# Building an antibody against an acidic patch beside a tryptophan

How does a binder hold a surface that crowds several negative charges around a nonpolar patch? Acidic side chains invite positively charged partners, but they are also comfortable in water, so each contact must repay the cost of drying it out. The tryptophan and valines nearby call for something different: close, greasy packing.

The target is a nuclear transport factor 2 family protein from Mycobacteriales, and the sequence shown may be one domain of it. The binder is an antibody Fv, made of a heavy chain (H:) and a light chain (L:). Residues are numbered sequentially along each chain as shown.

Target sequence: MTLDLRHIASMFYDAVAGGDVPALREVVSSSFAEDAWLRRPESLPGGGVCDGRDHILAFMEKAVGKVPLVVRAIDVNGAGTEAYAHIEITLGETSTSALEWWSYAGGQVVSVKAFYWDTAAMVGAG

Starting binder: VH: EVQLVESGGGLVQPGGSLRLSCAASGFAISEYIMHWVRQAPGKGLEWVAYINTDDGGTDYADSVKGRFTISADTSKNTAYLQMNSLRAEDTAVYYCSRNRRETGKPFLLKYWGQGTLVTVSS VL: DIQMTQSPSSLSASVGDRVTITCRASQAIDDKLAWYQQKPGKAPKLLIYAADILKSGVPSRFSGSGSGTDFTLTISSLQPEDFATYYCQSYYDGATFGQGTKVEIK

Computed backbone of the complex, before any changes:
Amino acid sequence: MTLDLRHIASMFYDAVAGGDVPALREVVSSSFAEDAWLRRPESLPGGGVCDGRDHILAFMEKAVGKVPLVVRAIDVNGAGTEAYAHIEITLGETSTSALEWWSYAGGQVVSVKAFYWDTAAMVGAG
Amino acid sequence: EVQLVESGGGLVQPGGSLRLSCAASGFAISEYIMHWVRQAPGKGLEWVAYINTDDGGTDYADSVKGRFTISADTSKNTAYLQMNSLRAEDTAVYYCSRNRRETGKPFLLKYWGQGTLVTVSS
Amino acid sequence: DIQMTQSPSSLSASVGDRVTITCRASQAIDDKLAWYQQKPGKAPKLLIYAADILKSGVPSRFSGSGSGTDFTLTISSLQPEDFATYYCQSYYDGATFGQGTKVEIK
Repeated sequence: MTLDLRHIASMFYDAVAGGDVPALREVVSSSFAEDAWLRRPESLPGGGVCDGRDHILAFMEKAVGKVPLVVRAIDVNGAGTEAYAHIEITLGETSTSALEWWSYAGGQVVSVKAFYWDTAAMVGAG
Repeated sequence: EVQLVESGGGLVQPGGSLRLSCAASGFAISEYIMHWVRQAPGKGLEWVAYINTDDGGTDYADSVKGRFTISADTSKNTAYLQMNSLRAEDTAVYYCSRNRRETGKPFLLKYWGQGTLVTVSS
Repeated sequence: DIQMTQSPSSLSASVGDRVTITCRASQAIDDKLAWYQQKPGKAPKLLIYAADILKSGVPSRFSGSGSGTDFTLTISSLQPEDFATYYCQSYYDGATFGQGTKVEIK
């Protein structure tokens, strides 16, 4: 049974926001392509590319319960192949809005790209 | 199921040519960077070439530049390695591999075919 | 030009042994290090990438560590199916493989 992109993204964000490691593991393991990738700005701690589902899971398991987030909207294109999530996140003591661009093909998530409104603030005193 | 099947290997004289094929199934090569890696008998692994099927961009190991040409036919879901001016040191099992485009690290080789043997001998 | 040096070149071990293989890069490669297992007549199989990320389906007795220039593959309790040749690979600025470590049954 394949889930659509909106449902996958919603489950992912619910797991992260709720600190639910088993739920995060399930959604990533069942719905992400084995060679999926996740990209965050290089300047951030842990930034750059997570290359593969296993890498994404290891990275996100460290973040679950430590990254407060609020989902403001998830917008999916008509074909169900691209989603744009508008979220608010807190890294350490600093908060910013972000846009996360999801891509989906062959019944699986193939990529997630994070764009932070204020990446400089997330790095530190910048 | 992801599969990569190499073919076209065989015995060839020095100075000769061969064309290797890598037939892909379970995925569209148009979504990937395709690679060739070789292993001389009893030796280690050596990367040979890649092609980015999006823009046709290629790169080659110094040992094969000017002699080998990598190409792809997305309509046949097949990558190719045209090997010219073959030398004894080109004797190896040739494997194809893939990496998803857009990762920024095209050299992490997660999937491999079973290989095809090329023997260059007089 | 990144060069990868593996140690040892070969080793003999018994089922149940703890096995450690090291790999040193000629320059810093961050965590862009992969480990492969290869059995005779077969293609290499990816075990670990990003220095310590276990590929799905690889047994938990395999682990990786290190960053920068010095990396280690550990098999905590060697099993019969683990007798093989192991290769490290940098993917920092190209694909460069170590010369391999053959793990043989004692």

Everything below, structures and outcomes alike, was worked out by computer and not measured at the bench. Whether any of these designs really binds is unknown.

In the starting model, H:Arg98 and H:Arg100 form salt bridges with the target's Asp35, and H:Lys110 forms one with the target's Asp51. H:Glu102 and H:Thr103 pack against the target's Trp37. From the light chain, L:Tyr49 and L:Ile53 cover the target's Asp54 and His55. Each design below alters the incumbent, the best version so far, and replaces it only if predicted to bind better.

## H:Arg101Ile

Does H:Arg101Ile reduce the binder's affinity for the target? H:Arg101 sits in CDR-H3, between residues that touch the target, but makes no steady contact itself. The change swaps a long, charged side chain for a nonpolar one.

Prediction: Yes, it reduces it, and the starting binder remains the incumbent. H:Ile101 only grazes the target's Trp37, while nearby H:Arg100 loses its hydrogen bond to the backbone of Asp35. A likely reason is that removing a positive charge beside an acidic surface costs more than a glancing nonpolar touch returns.

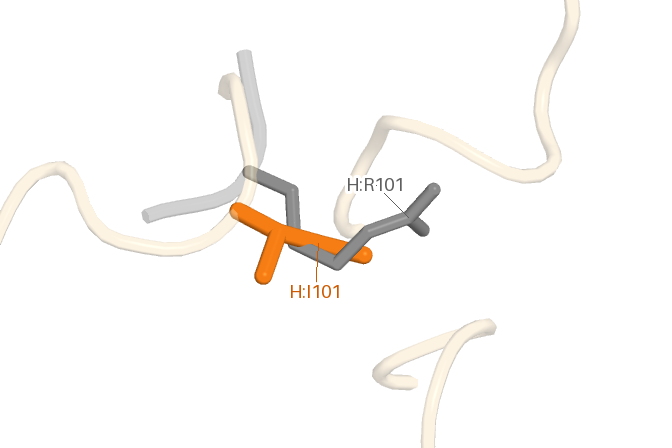
Close-up of H:Arg101Ile, with the old side chain in gray and the new one in orange; target residues would be blue, but none is close enough to be drawn. Here and below, any dashes link polar atoms that lie close in one sampled model; the discussion ignores those that don't recur across predictions.

## H:Pro106Arg

Rate H:Pro106Arg: helps, hurts, or neutral? H:Pro106 lies near the tip of CDR-H3 and has no steady contact with the target. The change replaces a rigid, uncharged residue with a long, positive one.

Prediction: Helps. This design becomes the incumbent. H:Arg106 makes no steady contact of its own, yet its surroundings shift: H:Arg100 gains a salt bridge with the target's Asp51, H:Lys110 packs on Asp51, and H:Thr103 moves from Trp37 and Asp51 to Val49. H:Tyr32 loses its hydrogen bond with Asp35. The added positive charge may suit the acidic surface even without direct contact, though the contacts do not settle this.

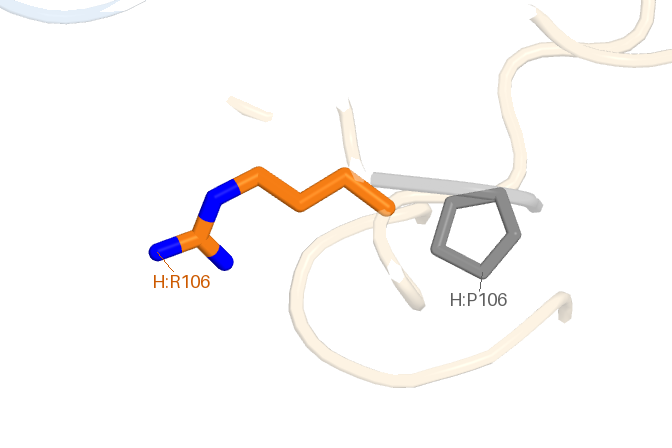
Close-up of H:Pro106Arg, with the old binder laid onto the new pose and no target residue close enough to be drawn.

## H:Glu102Asp with L:Lys55Arg

If you can, please tell me: with the H:Glu102Asp and L:Lys55Arg variant, does the binder become less sticky toward the target? H:Glu102, in CDR-H3, packs on the target's Trp37. L:Lys55, in CDR-L2, forms a salt bridge with the target's Glu34. Both changes preserve charge.

Prediction: Yes, less sticky; the incumbent stays. L:Arg55 keeps the salt bridge, but H:Asp102 merely brushes Trp37. H:Arg100 gains packing on Asp35 and Val110 but loses its salt bridge with Asp51, and H:Lys110 loses its hydrogen bond to that residue's backbone. H:Thr103 leaves Val49, and H:Arg106 comes near the target's Arg39, a like charge. The weaker hold on Asp51 may explain the result, but the pair cannot be separated here.

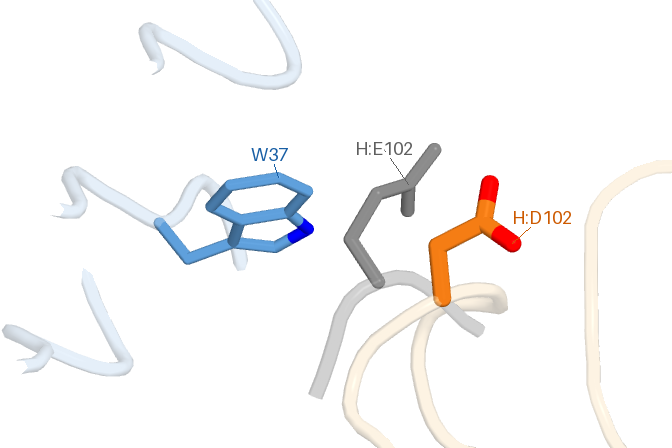
Close-up of H:Glu102Asp beside the target's Trp37, with the old binder laid onto the new pose.

## L:Ala50Ser

Tell me whether L:Ala50Ser affects how the binder binds the target. L:Ala50, in CDR-L2, just reaches the target's His55. Serine is nearly as small but adds a hydroxyl group.

Prediction: It doesn't appear to. The design ranks about level with the incumbent, which is kept. L:Ser50 has the same slight contact with His55 and no new hydrogen bond. The likely reason is that so small a change at so light a contact leaves little to gain or lose.

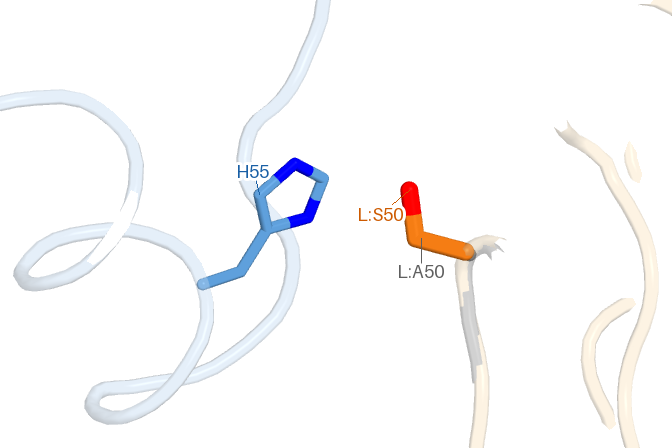
Close-up of L:Ala50Ser beside the target's His55.

## H:Glu102Asp alone

Is H:Glu102Asp an upgrade over the incumbent for binding? Here the heavy-chain change is made without its earlier light-chain partner. H:Glu102 again starts out packed on the target's Trp37, and aspartate keeps the charge on a shorter side chain.

Prediction: No, it's a downgrade, and a large one. The incumbent stays. The model does not settle on a trustworthy placement, so there are no new contacts to interpret. The shorter side chain may give up useful reach toward Trp37, but that is only a guess.

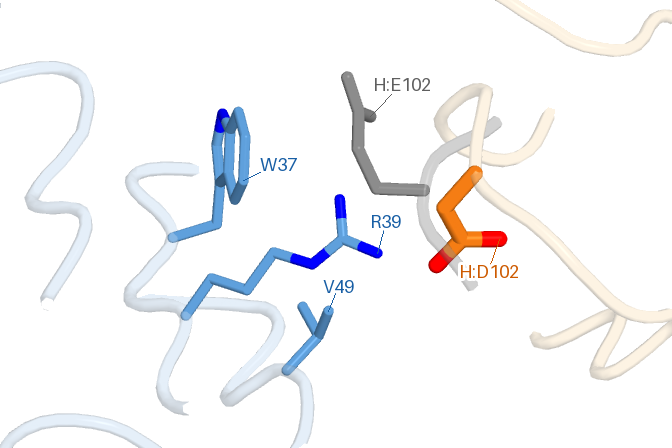
Close-up of H:Glu102Asp with the target's Trp37, Arg39 and Val49, the variant laid onto the earlier design's pose.

## L:Ser56Pro

Does L:Ser56Pro improve complementarity at the interface with the target? L:Ser56 lies in CDR-L2, where its backbone, not its side chain, hydrogen-bonds to the target's Asp54.

Prediction: No, binding worsens, by a wide margin, and the incumbent stays. No reliable pose emerges, so the fate of that hydrogen bond is unknown. Proline restricts the backbone and, within a chain, has no hydrogen on its nitrogen; either trait could plausibly upset a contact made through the backbone.

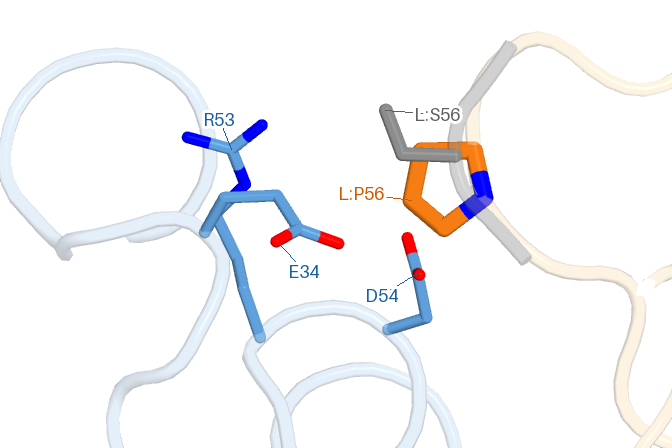
Close-up of L:Ser56Pro with the target's Glu34, Arg53 and Asp54, the variant laid onto the earlier design's pose.

## H:Lys110Arg

Does H:Lys110Arg reduce the binder's affinity for the target? H:Lys110, late in CDR-H3, packs on the target's Asp51, forms a salt bridge with it and hydrogen-bonds to its backbone. Arginine is also positive, but larger.

Prediction: No, it leaves it about as is, so the incumbent stays. H:Arg110 keeps the hydrogen bond to Asp51's backbone and packs on Asp35, but the salt bridge is gone. H:Arg100 also loses its salt bridge with Asp51 and its packing on Trp37, gaining Val110, while H:Thr103 leaves Val49. L:Tyr49 adds packing on Gly52 and a hydrogen bond to Asp54's backbone. With the charge unchanged, these gains and losses may roughly cancel.

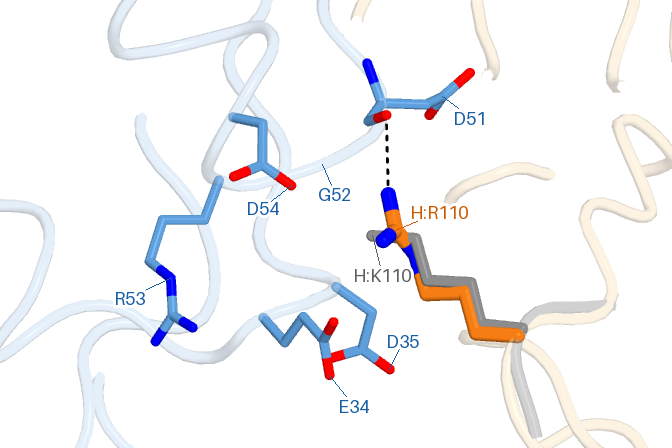
Close-up of H:Lys110Arg with the target's Glu34, Asp35, Asp51, Gly52, Arg53 and Asp54, the old binder laid onto the new pose.

## H:Tyr32Gln with H:Arg98Gly

Rate H:Tyr32Gln with H:Arg98Gly: helps, hurts, or neutral? H:Tyr32, in CDR-H1, lightly touches the target's Asp35. H:Arg98, at the start of CDR-H3, forms a salt bridge with the same residue. Glutamine is polar but uncharged, and glycine has no side chain to offer.

Prediction: Hurts, badly. The incumbent stays. The model gives no dependable pose, so the new contacts cannot be read. Losing the positive charge opposite Asp35 is a plausible cause, but the two changes came together and neither can be blamed alone.

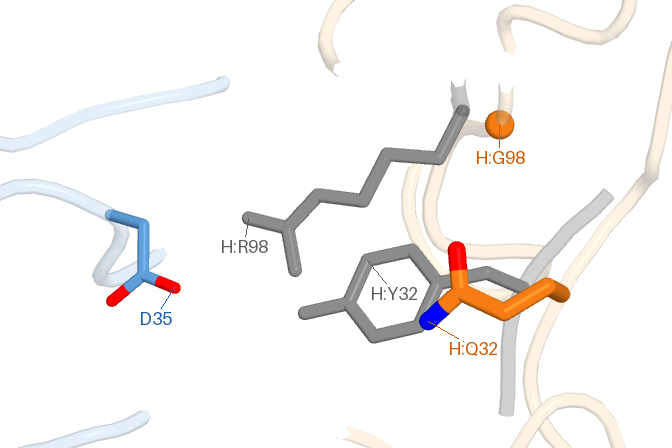
Close-up of H:Arg98Gly and H:Tyr32Gln near the target's Asp35.

## H:Lys110Phe with L:Tyr49Leu

If you can, please tell me: with the H:Lys110Phe and L:Tyr49Leu variant, does the binder become less sticky toward the target? H:Lys110 holds the target's Asp51 by salt bridge, packing and a hydrogen bond to its backbone. L:Tyr49, a framework residue, packs on His55 and hydrogen-bonds to the backbones of Asp51 and His55. Both replacements are nonpolar.

Prediction: No, it becomes stickier, and this design is the new incumbent. H:Phe110 packs on Glu34, Asp35 and Gly52, while L:Leu49 keeps only the packing on His55. H:Arg100 reaches Val110 but loses its salt bridge with Asp51 and its hydrogen bond to Asp35's backbone. H:Thr103 trades Val49 for Trp37, and H:Arg106 now packs on Val49. Broader nonpolar packing may outweigh the lost polar contacts, though the credit cannot be divided between the two changes.

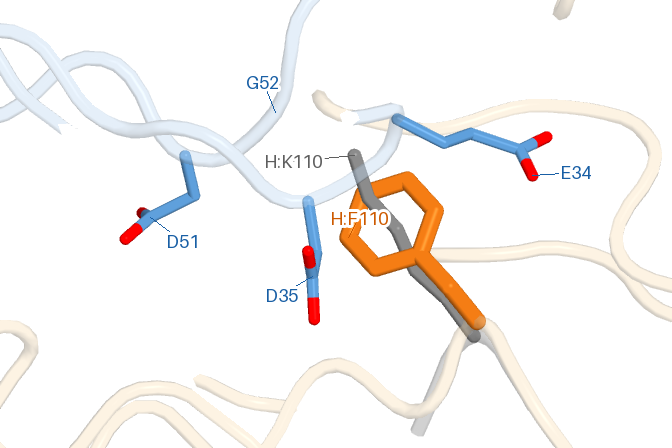
Close-up of H:Lys110Phe with the target's Glu34, Asp35, Asp51 and Gly52, the old binder laid onto the new pose.

## H:Phe110Arg

Tell me whether H:Phe110Arg affects how the binder binds the target. H:Phe110 packs on the target's Glu34, Asp35 and Gly52. The change restores a positive charge here while L:Leu49 stays.

Prediction: It doesn't appear to; the two rank about equal, and the incumbent is kept. H:Arg110 packs on Glu34 and Asp35, and bonds to Asp51 through both a salt bridge and a hydrogen bond to its backbone. H:Arg100 regains a salt bridge with Asp35 and a hydrogen bond to its backbone, and H:Leu108 packs on Asp51. In exchange, H:Arg106 loses its salt bridge with Asp51 and its packing on Val49, and H:Thr103 leaves Trp37. Charge pairing at this position may simply stand in for aromatic packing.

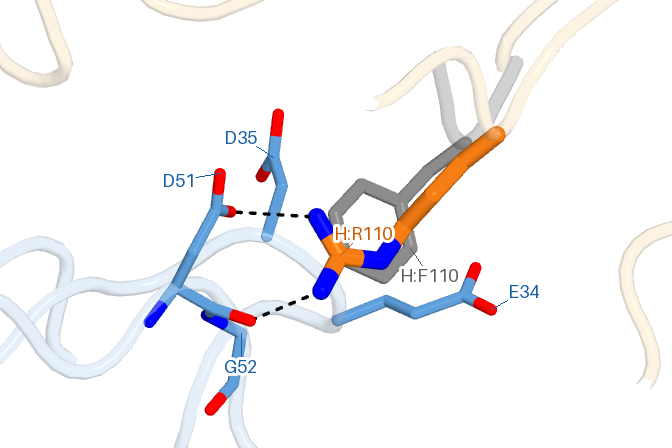
Close-up of H:Phe110Arg with the target's Glu34, Asp35, Asp51 and Gly52.

## H:Arg98Tyr with L:Ile53Tyr

Is H:Arg98Tyr with L:Ile53Tyr an upgrade over the incumbent for binding? H:Arg98 forms its salt bridge with the target's Asp35. L:Ile53, in CDR-L2, packs on Asp54, His55 and Ala58. Tyrosine is uncharged, aromatic and bulkier than isoleucine.

Prediction: No, it's a downgrade, again a large one, and the incumbent stays. The pose is too uncertain to show what either tyrosine does. The missing charge opposite Asp35 may contribute, as may the extra bulk at position 53, but this pairing cannot tell them apart.

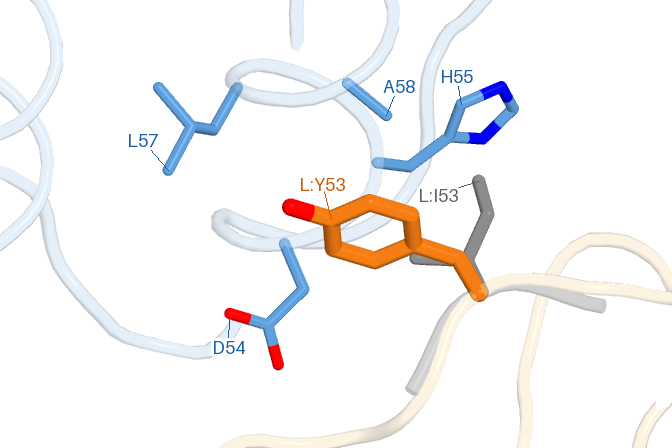
Close-up of L:Ile53Tyr with the target's Asp54, His55, Leu57 and Ala58.

## H:Glu102Asp, with H:Phe110 and L:Leu49 in place

Does H:Glu102Asp improve complementarity at the interface with the target? The change is familiar, but its surroundings are not. H:Glu102 now both packs on the target's Trp37 and hydrogen-bonds with it.

Prediction: Yes, binding improves, and this design becomes the incumbent. H:Asp102 itself barely meets Trp37. The gains lie elsewhere: the backbone of H:Arg101 hydrogen-bonds to Trp37, H:Glu31 packs on Ala105, and H:Leu108 packs on Asp51. The shorter side chain may let its neighbors settle closer. Because the same change looked harmful before positions 110 and 49 were altered, its value seems to depend on context.

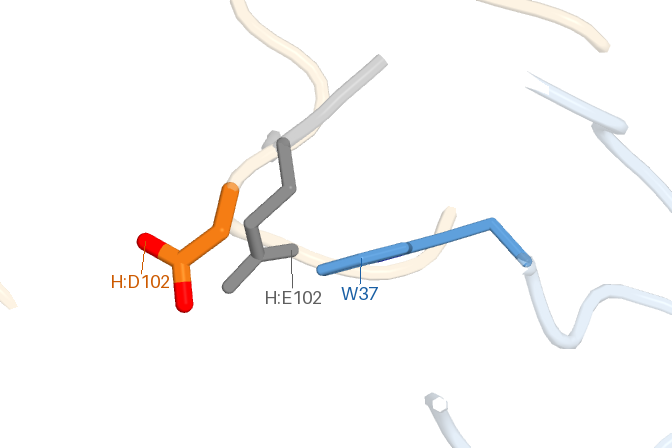
Close-up of H:Glu102Asp beside the target's Trp37.

## H:Arg98Trp with L:Tyr91His

Does H:Arg98Trp with L:Tyr91His reduce the binder's affinity for the target? H:Arg98 still has its salt bridge with the target's Asp35, and L:Tyr91, in CDR-L3, packs on Asp51. Tryptophan is large and uncharged; histidine is a smaller aromatic.

Prediction: Yes, it reduces it, and the incumbent stays. H:Trp98 finds no steady contact, and L:His91 scarcely reaches Asp51. H:Arg100 takes up a salt bridge with Asp35, and H:Tyr32 hydrogen-bonds with it, but H:Tyr111 loses Glu34 and H:Glu31 loses Ala105. The substitute contacts to Asp35 may not make up for the rest, and the two changes remain entangled.

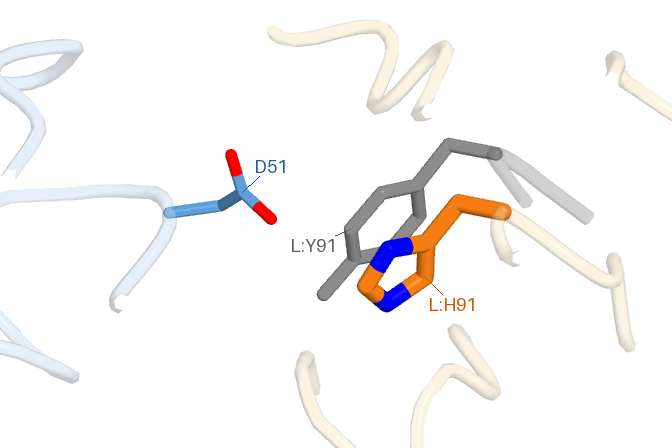
Close-up of L:Tyr91His beside the target's Asp51.

## L:Ile53Asp

Rate L:Ile53Asp: helps, hurts, or neutral? L:Ile53 packs on the target's Asp54 and His55. The change puts a negative charge where a nonpolar side chain was.

Prediction: Hurts, severely, and the incumbent stays. L:Asp53 keeps contact with His55 but not Asp54, and L:Leu49 loses its packing on His55. New hydrogen bonds, from L:Ser56 to Asp54 and from L:Lys32 to the backbone of Val49, do not rescue it. The likely reason is that nonpolar packing is lost while a negative charge is placed near the target's own Asp54.

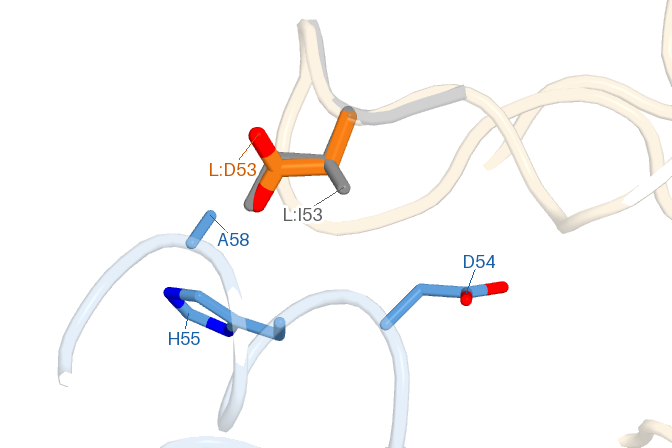
Close-up of L:Ile53Asp with the target's Asp54, His55 and Ala58.

## H:Thr103Glu with H:Tyr111Asp

If you can, please tell me: with the H:Thr103Glu and H:Tyr111Asp variant, does the binder become less sticky toward the target? H:Thr103 packs on the target's Trp37, while H:Tyr111 packs on Glu34 and hydrogen-bonds with it. Both sit in CDR-H3, and both changes add negative charge.

Prediction: No, about equally sticky, so the incumbent stays. H:Glu103 forms a salt bridge with the target's Lys113, but H:Asp111 has no steady contact. H:Arg100 gains packing and a salt bridge with Asp35, H:Asp102 packs on Trp37, and H:Glu31 leaves Ala105. The new salt bridges may offset the lost tyrosine contacts.

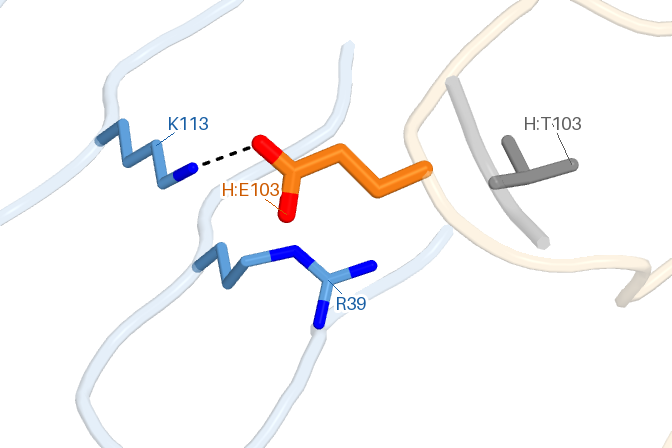
Close-up of H:Thr103Glu with the target's Arg39 and Lys113, the old binder laid onto the new pose.

## The best design and what this target wants

The overall best is the incumbent carrying H:Glu102Asp, H:Pro106Arg, H:Lys110Phe and L:Tyr49Leu. It is predicted to bind far better than the starting binder.

Final binder: VH: EVQLVESGGGLVQPGGSLRLSCAASGFAISEYIMHWVRQAPGKGLEWVAYINTDDGGTDYADSVKGRFTISADTSKNTAYLQMNSLRAEDTAVYYCSRNRRDTGKRFLLFYWGQGTLVTVSS VL: DIQMTQSPSSLSASVGDRVTITCRASQAIDDKLAWYQQKPGKAPKLLILAADILKSGVPSRFSGSGSGTDFTLTISSLQPEDFATYYCQSYYDGATFGQGTKVEIK

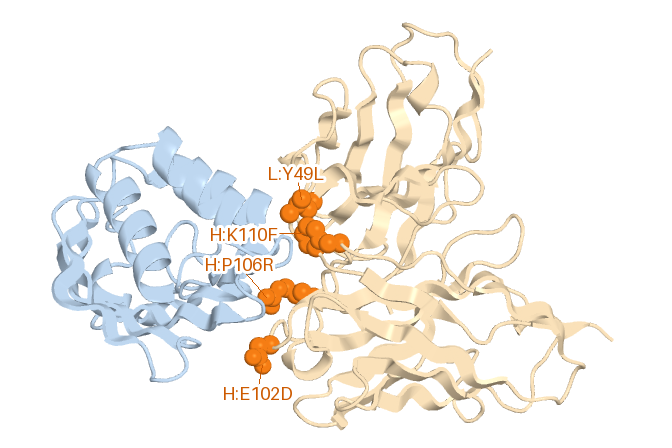
The whole final complex, with the target in pale blue, the binder in pale orange, and the side chains that differ from the start shown as orange spheres.

The predictions favor positive charge where CDR-H3 meets the acidic patch. Keep arginine at H:98, facing Asp35: glycine, tyrosine and tryptophan all fared worse there, though always alongside a second change. Keep arginine at H:101 too, since isoleucine lost ground. Arginine at H:106 is favored, and in the final model it forms a salt bridge with Asp51 and packs on Val49.

Position H:110 is more forgiving. Phenylalanine and arginine come out about even beside L:Leu49, as lysine and arginine did beside L:Tyr49. The improvement at 110 and 49 therefore belongs to the pair, and leucine at L:49 may matter as much as phenylalanine at H:110.

Around Trp37, fit depends on the neighbors. Aspartate at H:102 is favored only with the later changes at H:110 and L:49 in place, so it is worth retesting whenever that loop changes.

On the light chain, L:53 calls for a nonpolar side chain against Asp54 and His55. Aspartate is strongly disfavored, and tyrosine is doubtful, having been tried only with another change. L:50 accepts alanine or serine. At L:55, a positive side chain can pair with Glu34. L:56 makes its contact through the backbone, so avoid proline there.

The broader lesson is to meet the acids with well-placed positive charge, cover the nonpolar patches, and keep new negative charge away from the target's acids unless a basic residue such as Lys113 is within reach.